# Designing a minibinder for a Nocardia DUF4254 protein

The target is a DUF4254 domain-containing protein from Nocardia.

Target sequence: MHRRRLHRIVPSDPHRRNTLVHAVNEWVAHHLPPPHPASTLHAESIGVVIDRIAETQVFAFHLLMTIEPTHPSVHKAWYRLAELRDYYTDLTTAVTNRSLRLPPARLS

Starting binder: MDPISFGALFLKLYEEVAKALKSGDEDKAQKLIKFANTILDYAKEFVKATSKEEKEKIKKNIKETAEELEKVLKEK

In silico complex, binder last:
Amino acid sequence: MHRRRLHRIVPSDPHRRNTLVHAVNEWVAHHLPPPHPASTLHAESIGVVIDRIAETQVFAFHLLMTIEPTHPSVHKAWYRLAELRDYYTDLTTAVTNRSLRLPPARLS
Amino acid sequence: MDPISFGALFLKLYEEVAKALKSGDEDKAQKLIKFANTILDYAKEFVKATSKEEKEKIKKNIKETAEELEKVLKEK
Repeated sequence: MHRRRLHRIVPSDPHRRNTLVHAVNEWVAHHLPPPHPASTLHAESIGVVIDRIAETQVFAFHLLMTIEPTHPSVHKAWYRLAELRDYYTDLTTAVTNRSLRLPPARLS
Repeated sequence: MDPISFGALFLKLYEEVAKALKSGDEDKAQKLIKFANTILDYAKEFVKATSKEEKEKIKKNIKETAEELEKVLKEK
């Protein structure tokens, strides 16, 4: 549902989204210190998380601009965006502290 | 600005961040990321707001930030 709504609201080229994910992951791979030997492998790359944020942001803005701000659907969409913001912050903190390592960068 | 234009604006924001990172233009990437972070901070405020008046004020702030971002994205 969520991904289909993003596609209907803002047509997206899968190539463009894969390019975004790849560029972010390559930058991260080249600019962060090597992971600590005891680090835990995380399931998602930074680029994938940013792509999820972008998708969620588009949907949340669509609802905010088209229905009453107090409507439960608007609250739900912006709550999900806030959860992703916290997840992103926790992930980047853990990667910067070298307690996590990210999946290998791959062109997808 | 219509709802579709707002959606496109944020997709374009992340595309421009990716382009700046790939080209090594970290100053531009940081400037654009600041807009993204500002919007994400408003998301936390919006969820915490309990009254219609508070939510409308945050909606106005979000809209103004998006309009400023649109101007920045039109610059070279």

Every structure here is computed, and every verdict on binding comes from a prediction rather than a measurement.

## Binder helix 2 and its flanking helices

Problem: Does the E26F+F46L candidate improve predicted binding over the starting design, our first reference?

Solution: No, a large regression, with no reliable pose. In the reference, binder Glu26 only grazes the target, while Phe46 nestles against target Leu64, Pro69, Val74 and Trp78. Leucine may fill that hydrophobic pocket less well than a ring, though either swap could be responsible.

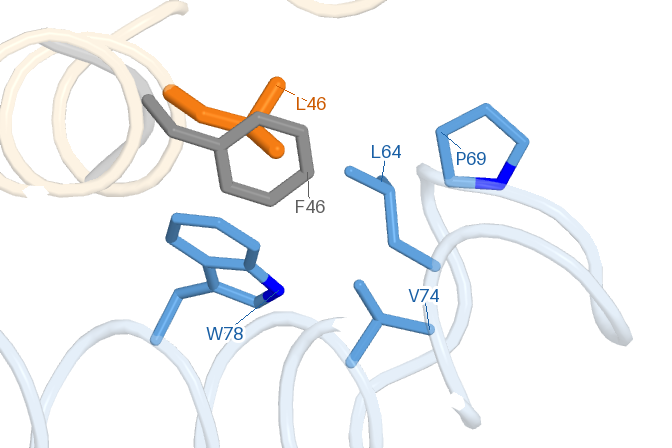
F46L laid onto the reference pose by target Leu64, Pro69, Val74 and Trp78, with the old side chain gray, the new one orange and target residues blue. Dashes in these pictures mark polar contacts in a single prediction; the text follows the consensus of the predictions, so the two can differ.

Problem: How would you describe the impact of E15Y+K63M on predicted binding?

Solution: Negligible, most likely. Binder position 15 trades its salt bridge with target Arg16 for packing against Arg16 and Leu20, perhaps an even exchange. Met63 rests on target Met65 as the lysine does.

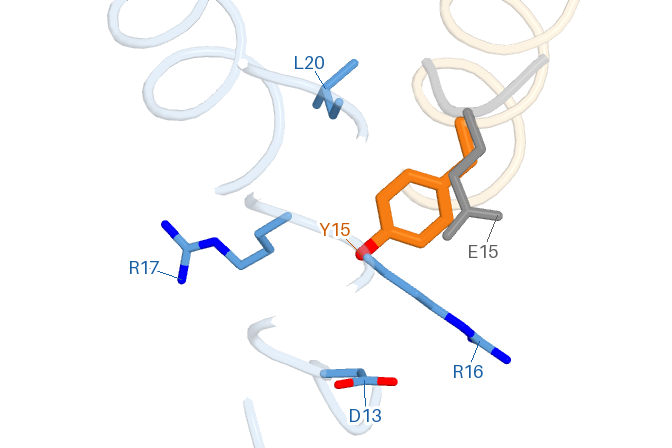
E15Y near target Asp13, Arg16, Arg17 and Leu20.

Problem: Does E26F+V47L help or hurt?

Solution: It hurts predicted binding, and the pose becomes uncertain. Binder Val47 lies against target Trp78 and Tyr79, where a longer leucine may not fit. However, E26F appears in both regressions so far and could be the cause.

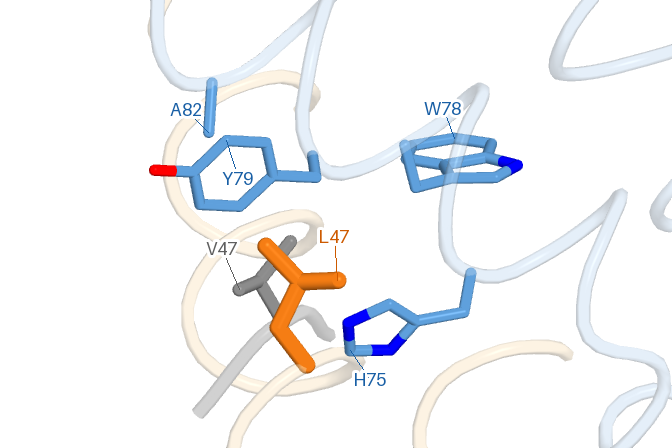
V47L near target His75, Trp78, Tyr79 and Ala82.

Problem: Is the I58V+K63E candidate an improvement?

Solution: No; predicted binding is neither better nor worse. Binder position 58 has no lasting target contact with either residue. Glu63 still leans on target Met65, suggesting that this contact uses the side chain's carbon stem and is indifferent to charge.

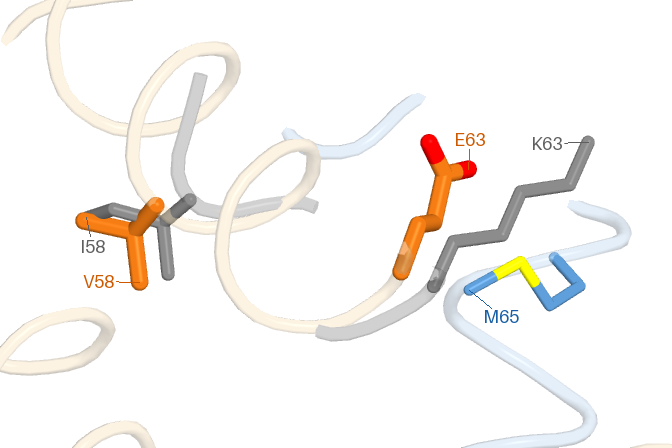
K63E and I58V, with target Met65.

Problem: What impact does F46V+I62M have on predicted binding?

Solution: Negative, most likely, and no dependable pose emerges. In the reference, both binder residues touch target Leu64 and Trp78, with Ile62 also reaching Phe61. Losing the Phe46 ring may again leave a cavity, although the flexible methionine could contribute.

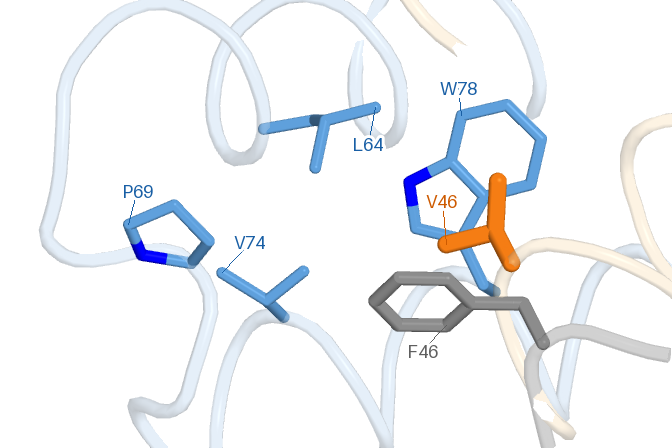
F46V beside target Leu64, Pro69, Val74 and Trp78.

Problem: Does E15L+K55S help or hurt?

Solution: It hurts in the prediction, leaving the binder's placement unclear. The swaps remove binder Glu15's salt bridge to target Arg16 and shorten Lys55, which lies along target Pro69 and Thr70. Since Tyr15 is tolerated, losing the bridge seems an incomplete explanation.

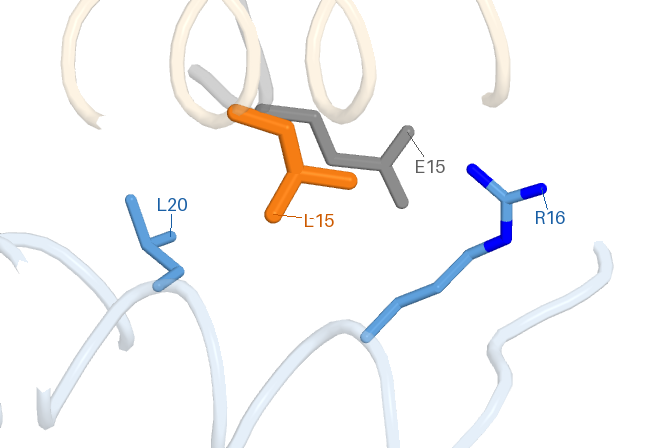
E15L near target Arg16 and Leu20.

Problem: Does the A43W+I62W candidate represent an improvement in predicted binding?

Solution: No, a severe regression, without a trustworthy pose. Binder Ala43 fits against target Trp78, Leu81 and Ala82, and Ile62 meets the same Trp78. Two bulky indole rings probably overcrowd this close-packed patch.

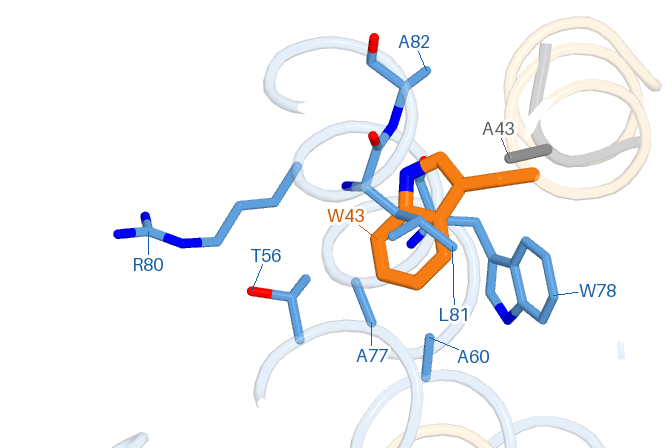
A43W laid onto the reference pose, near target Ala60, Ala77, Trp78, Leu81 and Ala82.

Problem: How would you describe the impact of L11Q+A43V?

Solution: Most likely negative for predicted binding, and the pose is unresolved. Binder Leu11, which touches target Val10, becomes polar, while position 43 gains a branched side chain. Even valine may be too large there, but the two effects cannot be separated.

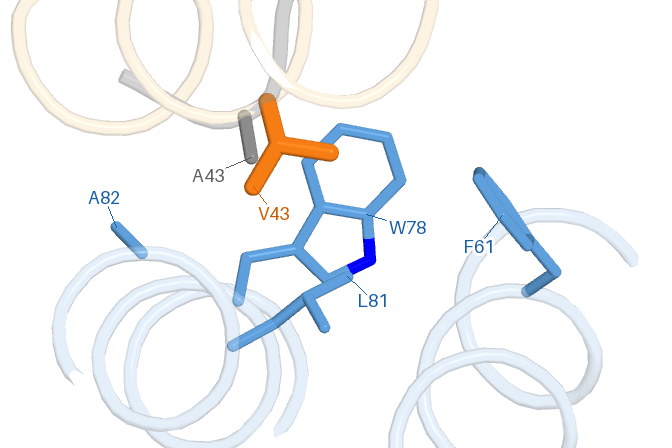
A43V near target Phe61, Trp78, Leu81 and Ala82.

## The edges of the interface

Problem: Does L21H+E26Q help or hurt predicted binding?

Solution: Neither. Binder His21 takes over leucine's contact with target Trp27, and Gln26 merely brushes Trp27 and His31, as the glutamate does. Binder Ala18 and Ile39 lose contacts with target Leu20 and Gln57, respectively, at no evident cost.

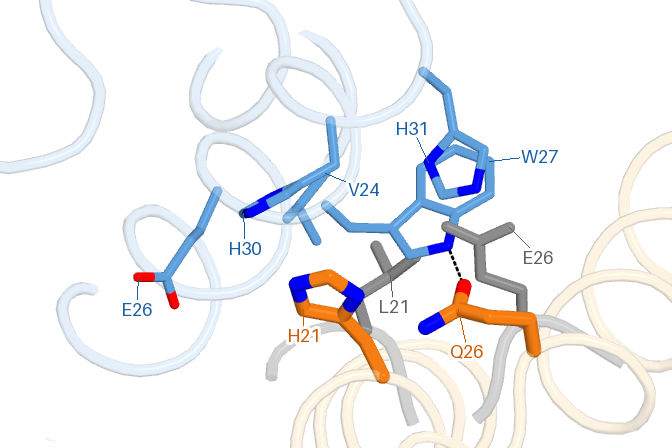
L21H and E26Q near target Val24, Trp27, His30 and His31.

Problem: Does the F6L+K52L candidate improve on the reference?

Solution: No; predicted binding stays about level. Binder Leu6 keeps the contact with target Met65 but loses Phe61, while Leu52 adds target Pro69 to its Thr70 contact. The loss and gain may offset each other.

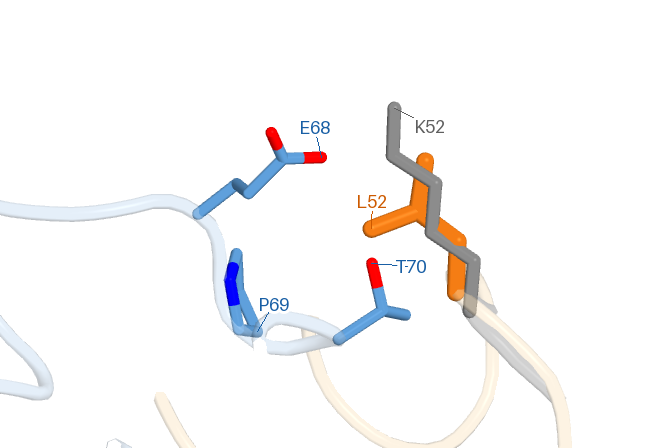
K52L beside target Glu68, Pro69 and Thr70.

Problem: What is the impact of Q30L+K76E on predicted binding?

Solution: Negligible, most likely. Binder positions 30, in helix 2, and 76, at the chain's end, make no consistent target contact before or after, which probably explains it. The starting design remains the reference.

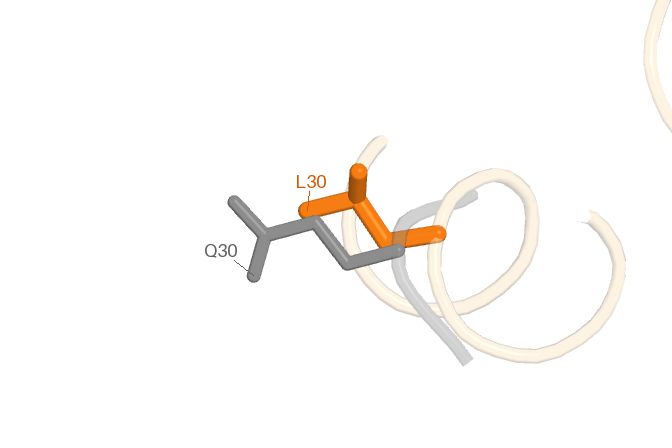
Q30L, with no target residue close enough to draw.

## Binder helix 1 and the central contacts

Problem: Does L11Y+I62V help or hurt?

Solution: It helps predicted binding, and both swaps enter the reference. Where binder Leu11 touches only target Val10, Tyr11 packs against Pro11, Leu20 and Ala54 and hydrogen-bonds to Asp51. A ring with a polar tip seems suited to this mixed surface. Binder Val62 keeps target Phe61, Leu64 and Trp78 and adds Met65, so it may share the credit.

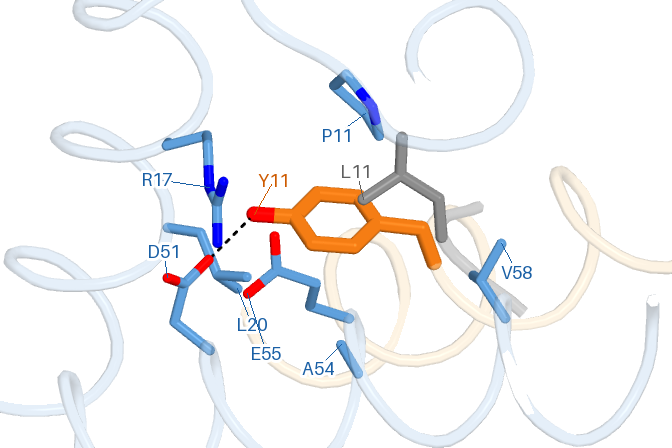
L11Y among target Pro11, Arg17, Leu20, Asp51 and Ala54.

Problem: Does the G7A+L21K candidate represent an improvement in predicted binding?

Solution: Yes, an improvement, and it becomes the reference. Binder Gly7 scarcely reaches the target, whereas alanine's methyl group meets Val58 and His62 and may also steady helix 1. Lys21 keeps the contact with target Trp27, and binder Tyr11 now packs against target Arg17 too.

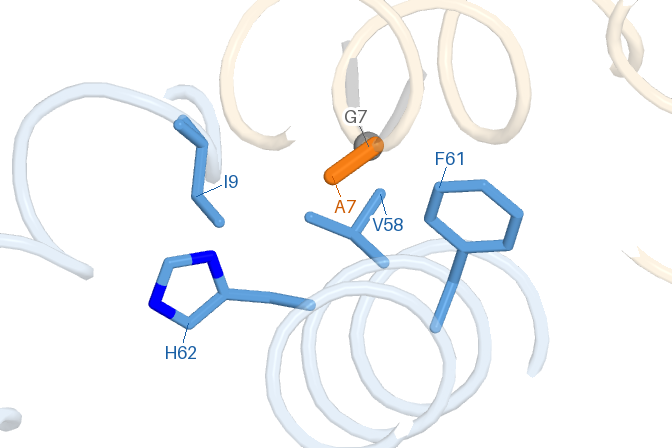
G7A near target Ile9, Val58, Phe61 and His62.

Problem: How would you describe the impact of A8Q+Y11V on predicted binding?

Solution: Strongly negative, most likely. Binder Val11 retains only target Pro11, giving up tyrosine's packing against Arg17, Leu20 and Ala54 and its hydrogen bonds to Arg17 and Asp51. That loss is the likelier cause, since position 8 merely goes from skimming target Ile9 to having no stable contact.

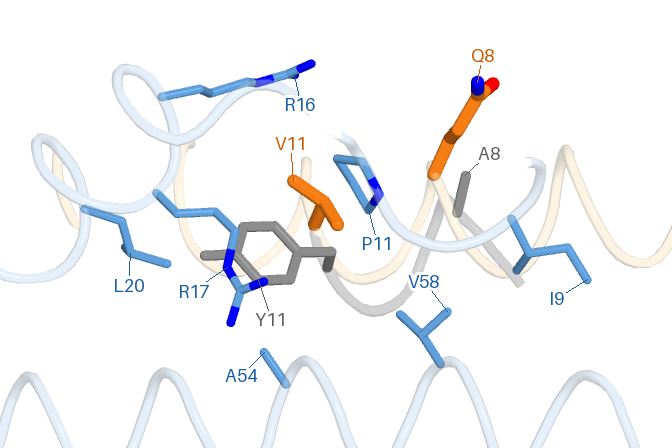
Y11V and A8Q near target Ile9, Pro11, Arg17, Leu20 and Ala54.

Problem: Does P3V+F6K help or hurt?

Solution: It helps predicted binding, and both swaps are carried forward. Binder Pro3 touches target Thr66, while Val3 settles against His62 and Met65, perhaps a better nonpolar fit. Lys6 keeps phenylalanine's contact with target Phe61, so position 6 apparently needs no ring.

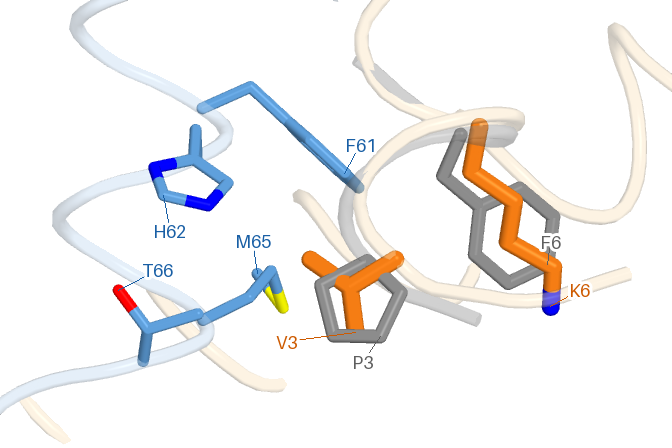
P3V and F6K beside target Phe61, His62, Met65 and Thr66.

Problem: Is the Y14N+A43P candidate an improvement in predicted binding?

Solution: No, a large regression, and the pose shifts. Binder Tyr14 spans target Leu20, Ile50, Ile53, Ala54 and Gln57, hydrogen-bonding to the last; Asn14 holds none of these. Pro43 keeps alanine's contacts, but proline may distort helix 2, so both swaps are suspects.

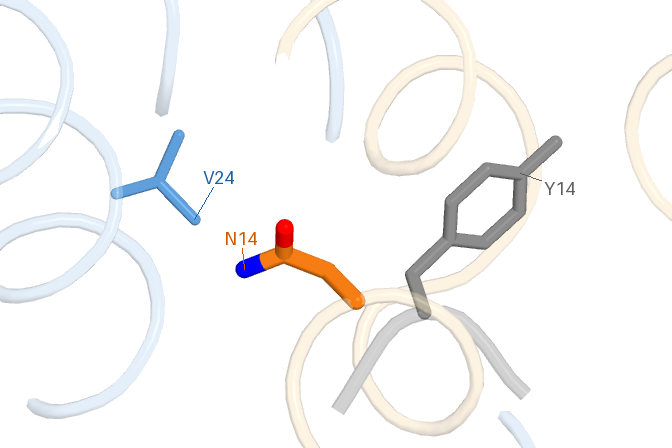
Y14N with the old binder laid onto the new pose, showing target Val24.

Problem: What impact does I39L+L40M have on predicted binding?

Solution: Negative, most likely. Binder Ile39 presses against target Gln57 and Trp78, which Leu39 hardly reaches. Met40 keeps target Leu81 and Arg85 and adds Ile53, but binder Lys44 loses target Ala82, and Lys52 loses a salt bridge to target Glu68. Shape appears to matter here even among similar hydrophobic residues.

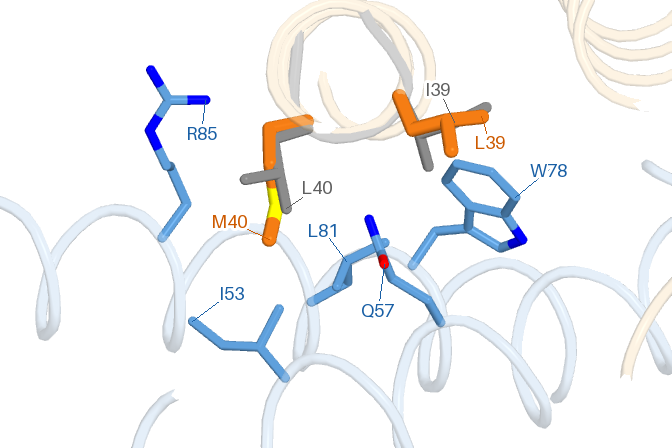
L40M and I39L near target Ile53, Gln57, Trp78, Leu81 and Arg85.

Problem: Does A8Q+A18Y help or hurt?

Solution: It helps predicted binding, and both swaps are kept. Binder Ala18 only skims target Leu20 and Ala23, whereas Tyr18 reaches Val24 and Trp27, plausibly covering more hydrophobic surface. Gln8 replaces alanine's faint contacts with hydrogen bonds to the backbone of target Arg8 and Ile9. It makes no such bonds alongside Val11, so its value may depend on its neighbors.

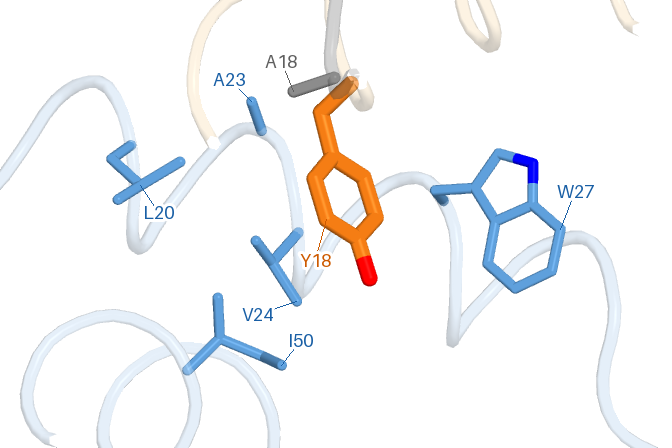
A18Y near target Leu20, Ala23, Val24, Trp27 and Ile50.

## What this target wants from a binder

The best design carries P3V+F6K+G7A+A8Q+L11Y+A18Y+L21K+I62V. It is predicted to bind far better than the start, with a confidently modelled interface.

Final binder: MDVISKAQLFYKLYEEVYKAKKSGDEDKAQKLIKFANTILDYAKEFVKATSKEEKEKIKKNVKETAEELEKVLKEK

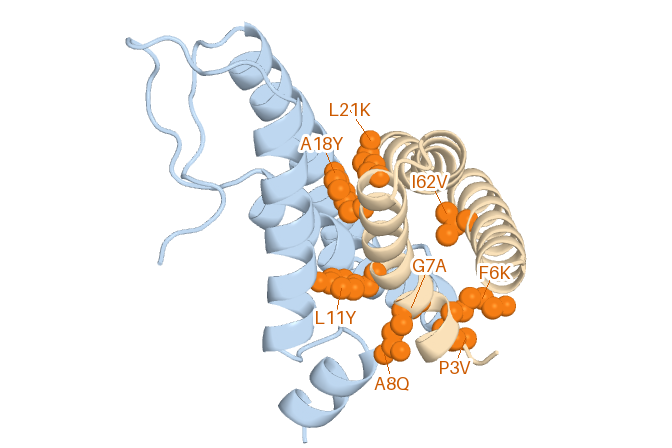
The final complex, with the target pale blue, the binder pale orange and side chains that differ from the start as orange spheres.

Because the swaps come in pairs, preferences at single positions are inferences. On binder helix 1, the predictions favor tyrosines at 11, 14 and 18. Their rings cover the target surface around Leu20, Ala54 and Trp27, while Tyr11 hydrogen-bonds to target Arg17 and Asp51, and Tyr14 to Gln57. Small nonpolar residues at binder positions 3 and 7 suit the area around target His62, and Gln8 can reach the target's backbone.

Around target Trp78, the predictions favor a close hydrophobic fit from binder Ile39, Ala43, Phe46, Val47 and Val62. Binder Asp41 and Lys44 form salt bridges with target Arg85 and Asp86, though neither is tested by a swap. Binder positions 6, 21 and 63 accept varied side chains.

The predictions disfavor candidates that shrink binder Tyr11, Tyr14 or Phe46, replace Ala43, put methionine or tryptophan at 62, or place phenylalanine at 26.